# Nanobody design review: a Nitrospinota DUF465 protein

The target is a DUF465 domain-containing protein from Nitrospinota.

Target sequence: MEIKKETLEKILNSDPNFERLYSEHSKLEIKIEDLNKIRFPTTGEEIEKKQHQKQKLALKDKMELILNQAK

Starting nanobody, numbered sequentially rather than by an antibody scheme: QVQLVESGGGLVQAGGSLRLSCAVSGRTSPDSGVGWFRQAPGKEREFVATILRILGITLYADSVKGRFTISRDTAKNMVFLQMNSLKIEDTALYYCAVLELNPRNFRIDPSRVAYWGQGTQVTVSS

Computed backbone of the complex, before any changes:
């Protein structure tokens, strides 16, 4: 999605809810990447990955709503 | 370590098009973007465009909006800059860059660049 640089700077620097969603999304991405490195994952690791992916999608949807409203 | 290899520069007439490519090797953080900066002779390096990992957000300098398009092929770890309607003032050395961004103090400038490519020359003639 294309956004004006100034709009994104304003939202990240002045909306602590958006900054929190951004940071949580980044942390989940790292956890998913680390789980993806496992050659033969256990059932528990597969469940954890799917839970992280679901949480990441929910954060993405919330962030997109905020960004679309700021347009 | 991250390595960046640019290609696609060259000589083109004003009004023409070029497509720059940047192959990215190595791991980048989720708080990163890959983008392009450019430097004309005697001028400072300036931001052109970036695509962020977060939401695939694209950002453009005002001087290139509507003419340039940045895109990413995540499977190939490549970033592209499609440059259309080129002007003489677009003549510069174009650098691929990895930006490391802080969501608590967000800004897009050379100080946020963690890794630079060697650059590819774009020359626009009349």
């Amino acid at each position: 999605m294309e956004i004006k640089k100034e709009t994104l700077e304003k939202i990240l620097n002045s909306d602590p809810n958006f900054e929190r969603l951004y940071s949580e999304h980044s942390k989940l991405e790292i956890k998913i990447e680390d789980l993806n490195k496992i050659r033969f994952p256990t059932t528990g690791e597969e469940i954890e990955k799917k839970q992280h992916q679901k949480q990441k999608l929910a954060l993405k949807d919330k962030m997109e709503l905020i960004l679309n409203q700021a347009k | 370590q991250v390595q960046l290899v640019e290609s696609g520069g060259g000589l083109v007439q004003a009004g023409g098009s070029l497509r720059l490519s940047c192959a990215v090797s190595g791991r980048t953080s989720p708080d990163s973007g890959v983008g392009w900066f450019r430097q004309a002779p005697g001028k400072e390096r300036e931001f052109v465009a970036t695509i962020l990992r977060i939401l695939g957000i694209t950002l453009y300098a005002d001087s290139v909006k509507g003419r340039f398009t940045i895109s990413r092929d995540t499977a190939k770890n490549m970033v592209f800059l499609q440059m259309n309607s080129l002007k003489i003032e677009d003549t510069a050395l174009y650098y691929c860059a990895v930006l490391e961004l802080n969501p608590r103090n967000f800004r897009i400038d050379p100080s946020r660049v963690a890794y630079w490519g060697q650059g590819t020359q774009v020359t626009v003639s009349s």

All structures and binding effects described here are computed predictions, not measurements.

## The loops facing target Asn13 and Tyr22

Round 1 scores p.Leu52Met + p.Asn105Gly. Predicted verdict: loss. In CDR2, Leu52 grazes target Leu8, while Met52 makes no lasting contact. In CDR3, Gly105 replaces a faint contact with target Asn13 with a backbone hydrogen bond. Glycine's flexibility may carry a cost, but the swaps cannot be judged separately.

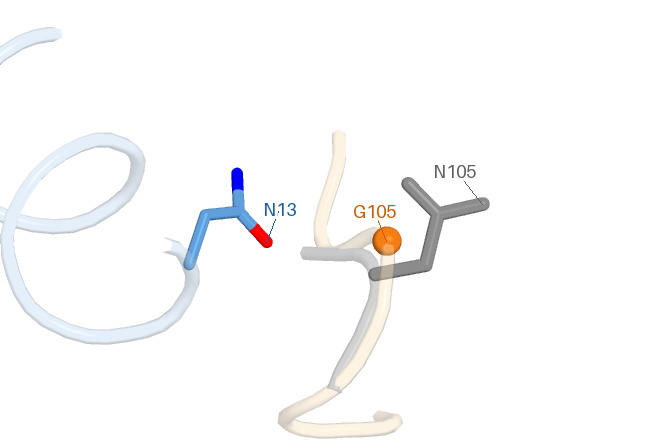
p.Asn105Gly beside target Asn13, with the old side chain gray, the new orange and target residues blue. Each close-up shows one of several predicted models, with close polar atoms joined by dashes; some don't hold up in repeat predictions, and the text doesn't count them.

When p.Phe106Lys is introduced into the reference in round 2, predicted binding is weakened. Phe106 in CDR3 rests on target Leu8, Glu9 and Leu12, and its backbone hydrogen-bonds to Asn13. The variant cannot be placed reliably, so lysine apparently fails to replace that packing in these surroundings.

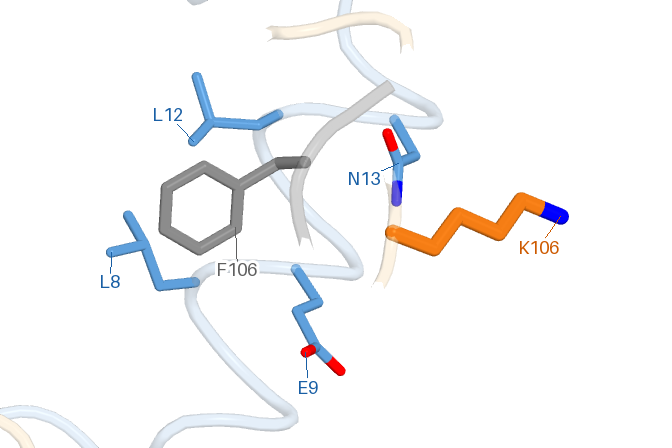
p.Phe106Lys laid onto the earlier design's pose, with target Leu8, Glu9, Leu12 and Asn13.

Round 3 brings mutant p.Asp31Asn; predicted binding is preserved. Both CDR1 side chains lie against target Tyr22 and hydrogen-bond to Ser26, suggesting that the negative charge adds little. The starting design remains the reference.

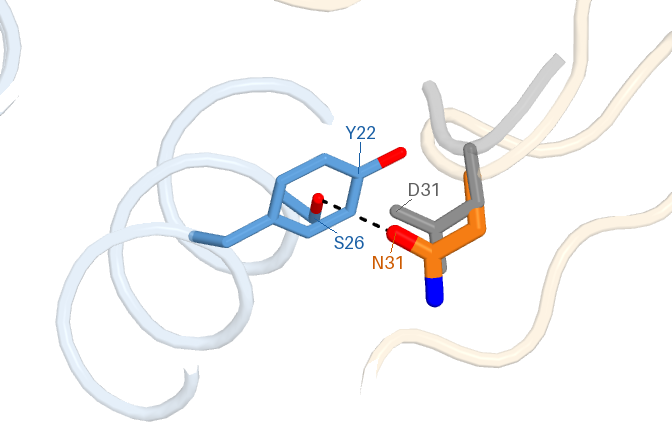
p.Asp31Asn with target Tyr22 and Ser26.

Round 4 scores p.Pro30Ala + p.Phe106Asn. Predicted verdict: large loss. Pro30 in CDR1 sits against target Ser26, Glu29 and Ile30, and Phe106 covers the target's leucines. No dependable pose emerges for the variant. Both swaps remove nonpolar surface, and either could be responsible.

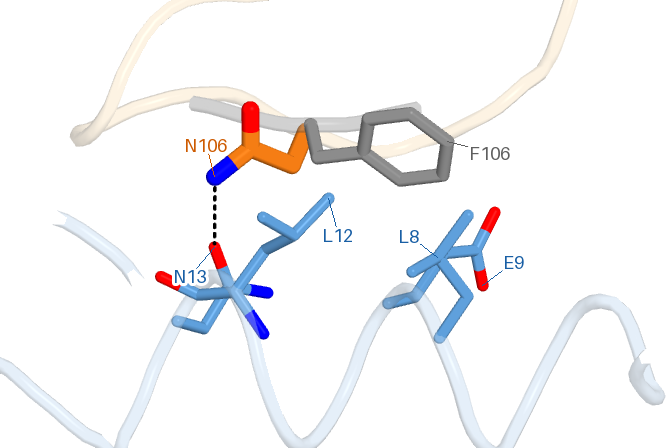
p.Phe106Asn with target Leu8, Glu9, Leu12 and Asn13.

## CDR2 and the contacts near target Lys5

With p.Ile54Leu in round 5, predicted binding is left essentially unchanged, and the reference stands. Leucine keeps this CDR2 position's contacts with target Tyr22 and Met63 but lets go of His25. The site seems to accept either branching pattern.

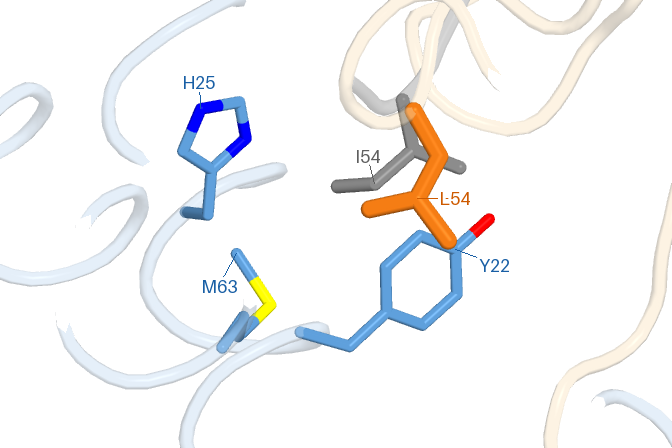
p.Ile54Leu with target Tyr22, His25 and Met63.

Round 6 brings mutant p.Ile108Gln; predicted binding is sharply diminished. Ile108 in CDR3 leans on target Lys5, whose long carbon chain offers a nonpolar surface. A polar amide presumably suits that surface poorly, though the variant's pose is too uncertain to confirm this.

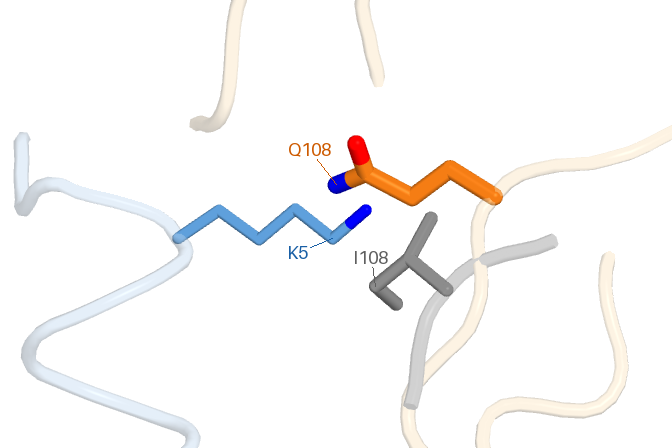
p.Ile108Gln with target Lys5.

Round 7 scores p.Leu55Val. Predicted verdict: loss. Leu55 in CDR2 spans target Lys60, Met63 and Glu64, whereas the shorter valine no longer reaches Glu64. Side-chain length appears to matter along this helix.

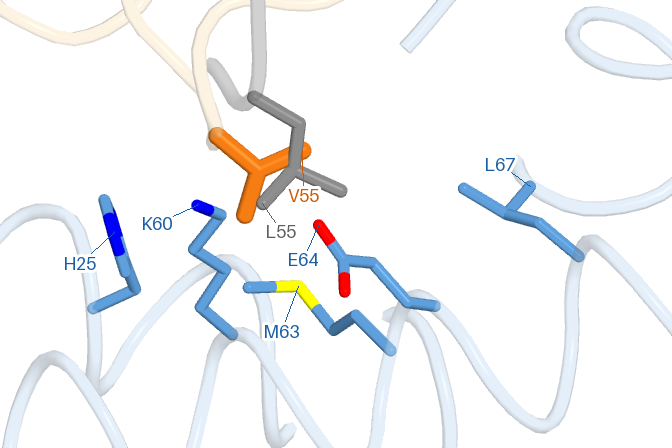
p.Leu55Val with target His25, Lys60, Met63, Glu64 and Leu67.

When p.Arg27Ser + p.Ile108Leu enters the reference in round 8, predicted binding is weakened. Serine gives up the CDR1 salt bridge to target Glu33, along with an unfavorable proximity to Lys37. Leu108 still meets target Lys5, but binder Phe106 loses its hydrogen bond to Asn13. The missing salt bridge is a plausible cause, although neither swap is tested alone.

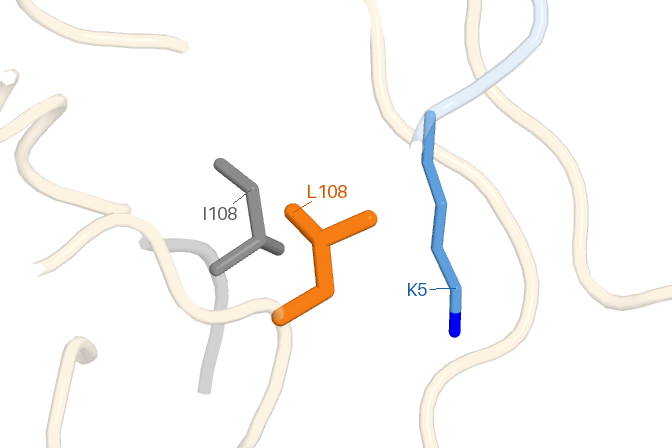
p.Ile108Leu with target Lys5.

Round 9 brings mutant p.Leu55Val + p.Phe106Trp; predicted binding is diminished. No trustworthy pose shows what becomes of the packing on target Met63 and Leu12. Val55 is already unfavorable alone, so the effect of the larger ring at 106 remains unclear.

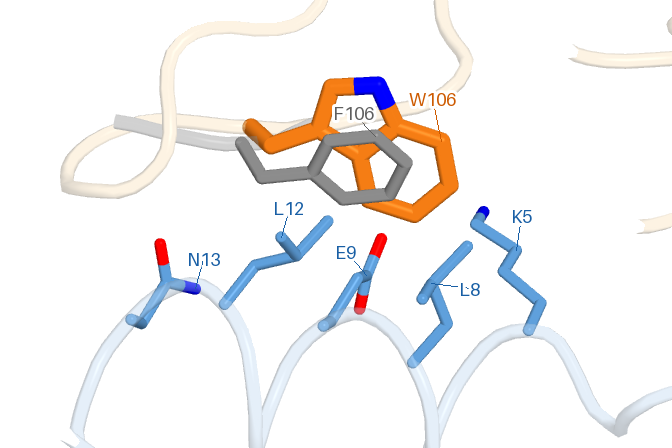
p.Phe106Trp with target Lys5, Leu8, Glu9, Leu12 and Asn13.

Round 10 scores p.Ile57Ala. Predicted verdict: loss. Ile57 in CDR2 nestles against target Leu8, while alanine only brushes Met1 and Ile3. Binder Leu59 also shifts from target Ile3 to Lys5. A methyl group probably leaves this hydrophobic site underfilled.

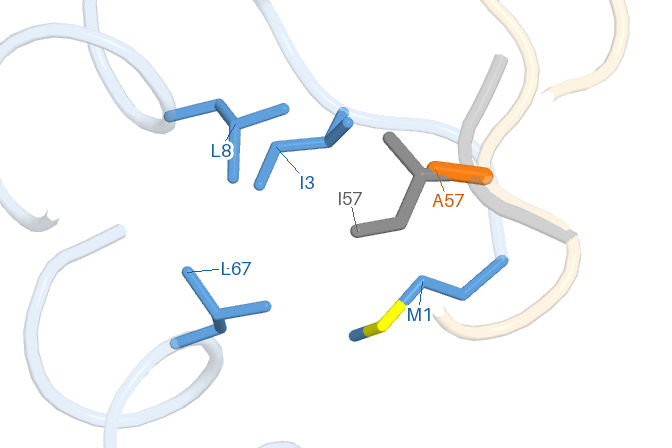
p.Ile57Ala with target Met1, Ile3, Leu8 and Leu67.

## Target Tyr22 and the N-terminal segment

When p.Asp31Arg is introduced in round 11, predicted binding is improved, and this variant becomes the reference. Arginine stays against target Tyr22 and trades the Ser26 hydrogen bond for a salt bridge to Glu19. Since the uncharged asparagine makes no difference, the benefit likely comes from a positive charge with enough reach.

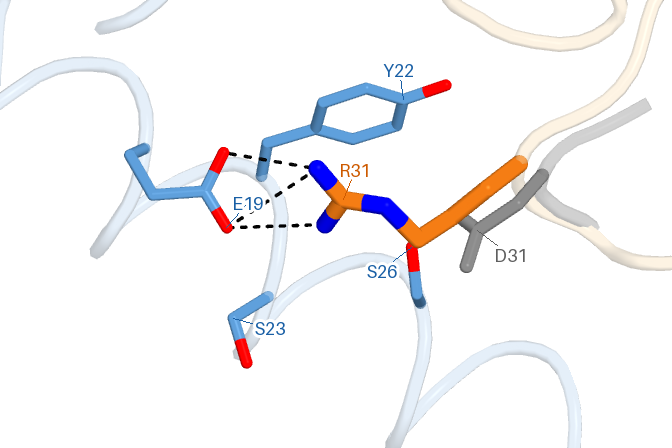
p.Asp31Arg with target Glu19, Tyr22, Ser23 and Ser26.

Round 12 brings mutant p.Ile54Leu + p.Leu55Gly; predicted binding is greatly diminished. Leu54 contacts target Tyr22, His25 and Met63, but Gly55 abandons Met63 and Glu64 and only skims His25 and Lys60. Binder Arg31 loses its salt bridge, and Ile57 leaves target Met1 and Leu8. Leu54 is tolerated in the starting design and Val55 is not, which makes glycine the likelier cause.

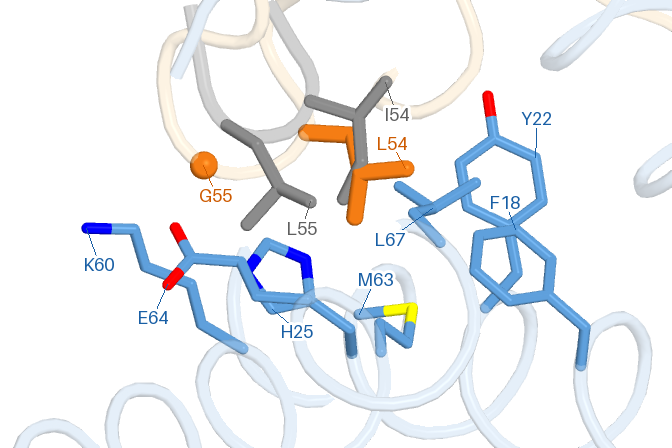
p.Ile54Leu + p.Leu55Gly with target Phe18, Tyr22, His25, Lys60, Met63, Glu64 and Leu67.

Round 13 scores p.Leu59Tyr + p.Leu101Met. Predicted verdict: neutral. Tyr59 in CDR2 keeps target Leu8, adds Lys5 and replaces packing on Ile3 with a hydrogen bond to its backbone. Met101 in CDR3 drops the leucine's contacts with target Leu12 and Tyr22. Gains and losses may cancel, and neither swap is kept.

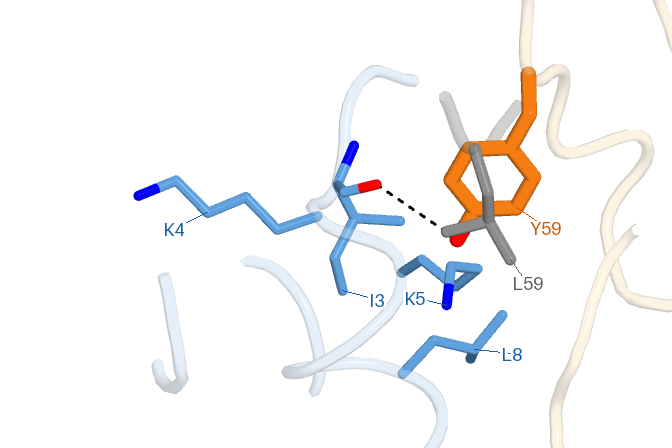
p.Leu59Tyr with target Ile3, Lys4, Lys5 and Leu8.

With p.Thr58Lys + p.Arg104Ile in round 14, predicted binding is improved, and both swaps join the reference. Lys58 in CDR2 retains the backbone pairing with target Met1 and Ile3. Ile104 in CDR3 gives up a backbone hydrogen bond to target Leu12 and only grazes Asn13, while framework Phe47 gains contact with target Lys5. These contacts do not clearly explain the gain or assign it to either swap.

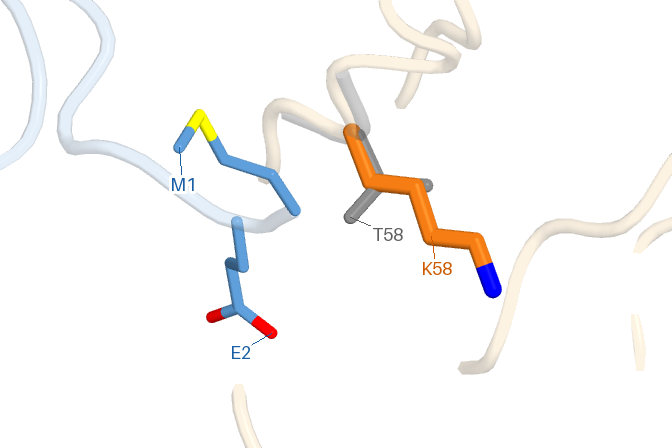
p.Thr58Lys with target Met1 and Glu2.

Round 15 brings mutant p.Arg31Asp + p.Lys58Thr; predicted binding is sharply diminished. Asp31 returns to target Ser26 and forfeits the Glu19 salt bridge, while Thr58 keeps the backbone pairing. Binder Leu101 also leaves target Leu12 and Tyr22. The result fits the value of Arg31 in round 11, but the share due to position 58 is unresolved.

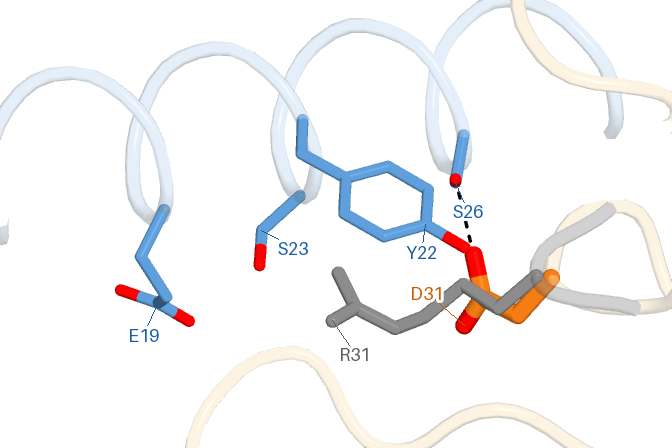
p.Arg31Asp with target Glu19, Tyr22, Ser23 and Ser26.

## CDR3 near target Glu19, and the CDR2 side chains

Round 16 scores p.Arg53Lys + p.Pro103Leu. Predicted verdict: loss. Arg53 in CDR2 forms salt bridges with target Glu29 and Glu33, whereas lysine finds no steady partner despite its matching charge. Leu103 in CDR3 touches target Glu19, as proline does. Arginine's broad guanidinium group may be needed, though removing proline could also loosen CDR3.

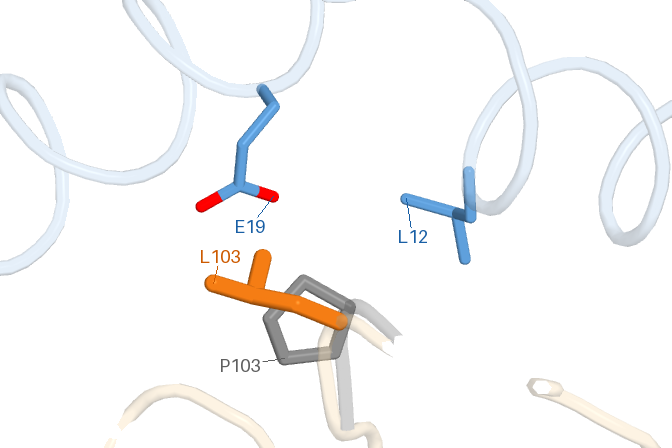
p.Pro103Leu with target Leu12 and Glu19.

When p.Phe106Lys + p.Arg112Ser is introduced in round 17, predicted binding is improved, and the pair is carried forward. Lys106 leaves target Glu9 and Asn13 but still lies on Leu12, hydrogen-bonds to its backbone and forms a salt bridge with Glu19. Position 112 in CDR3 has no stable target contact before or after.

The same lysine loses in round 2, so context seems decisive. Arg104 and Arg112 are both gone here, which might ease repulsion within CDR3, but no variant isolates that effect.

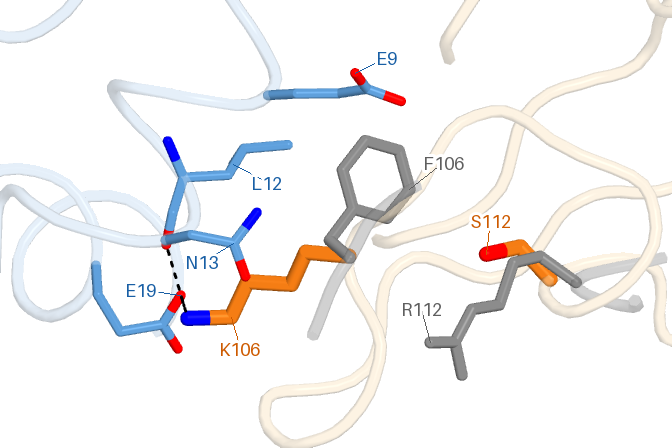
p.Phe106Lys + p.Arg112Ser with target Glu9, Leu12, Asn13 and Glu19.

Round 18 brings mutant p.Ile57Phe; predicted binding is greatly diminished. The ring keeps isoleucine's contacts with target Met1, Leu8 and Leu67 and adds Ile3. However, binder Ile54 loses target Met63, and Leu55 loses Glu64. Together with the alanine result, this suggests a site of limited size, where extra bulk displaces neighboring residues.

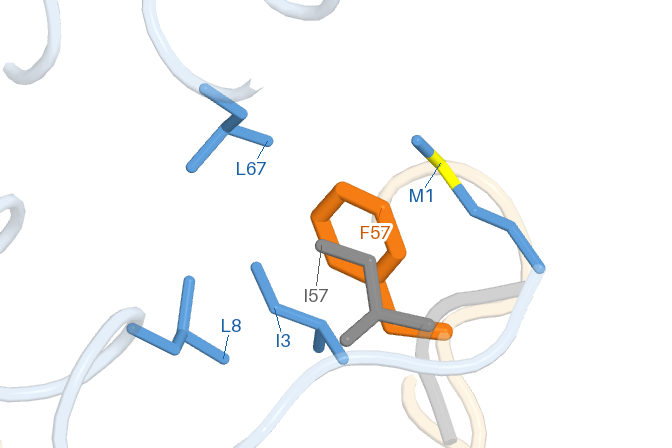
p.Ile57Phe with target Met1, Ile3, Leu8 and Leu67.

## The interface as a whole

The best design is the round 17 variant, p.Asp31Arg + p.Thr58Lys + p.Arg104Ile + p.Phe106Lys + p.Arg112Ser. It has a confidently modelled interface and is predicted to bind far better than the start.

Final sequence: QVQLVESGGGLVQAGGSLRLSCAVSGRTSPRSGVGWFRQAPGKEREFVATILRILGIKLYADSVKGRFTISRDTAKNMVFLQMNSLKIEDTALYYCAVLELNPINKRIDPSSVAYWGQGTQVTVSS

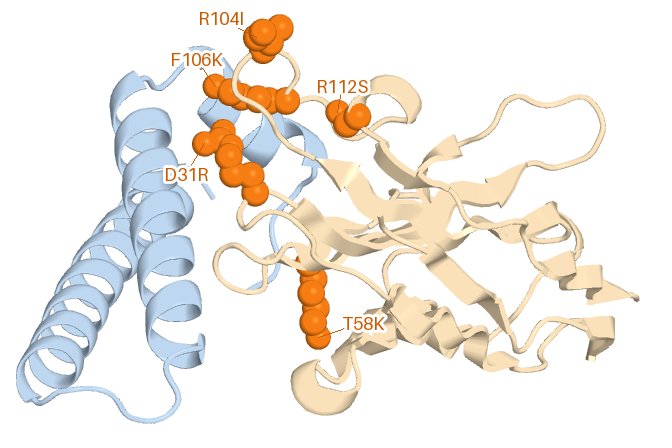
The final complex, with the target pale blue, the binder pale orange and side chains that differ from the start as orange spheres.

The predictions favor a closely fitted aliphatic core in CDR2: isoleucine or leucine at 54 against target Tyr22 and Met63, leucine at 55 along target Lys60, Met63 and Glu64, and isoleucine at 57 against target Met1, Leu8 and Leu67. Beside it, the backbone at 58 pairs with the target's N-terminal segment, and binder Ile108 covers target Lys5.

Around that core, they favor long, positive side chains facing the target's glutamates. Arg31 at target Glu19 has the clearest support. Arg27 at Glu33 and Arg53 at Glu29 and Glu33 look worth keeping, as does the packing of Pro30, although that evidence comes from paired swaps. Lys106 suits target Leu12 and Glu19 in the final background but is unfavorable in the starting one.

The changes to avoid, by these predictions, are shortening position 55, making 57 either tiny or aromatic, and placing a polar side chain such as glutamine at 108.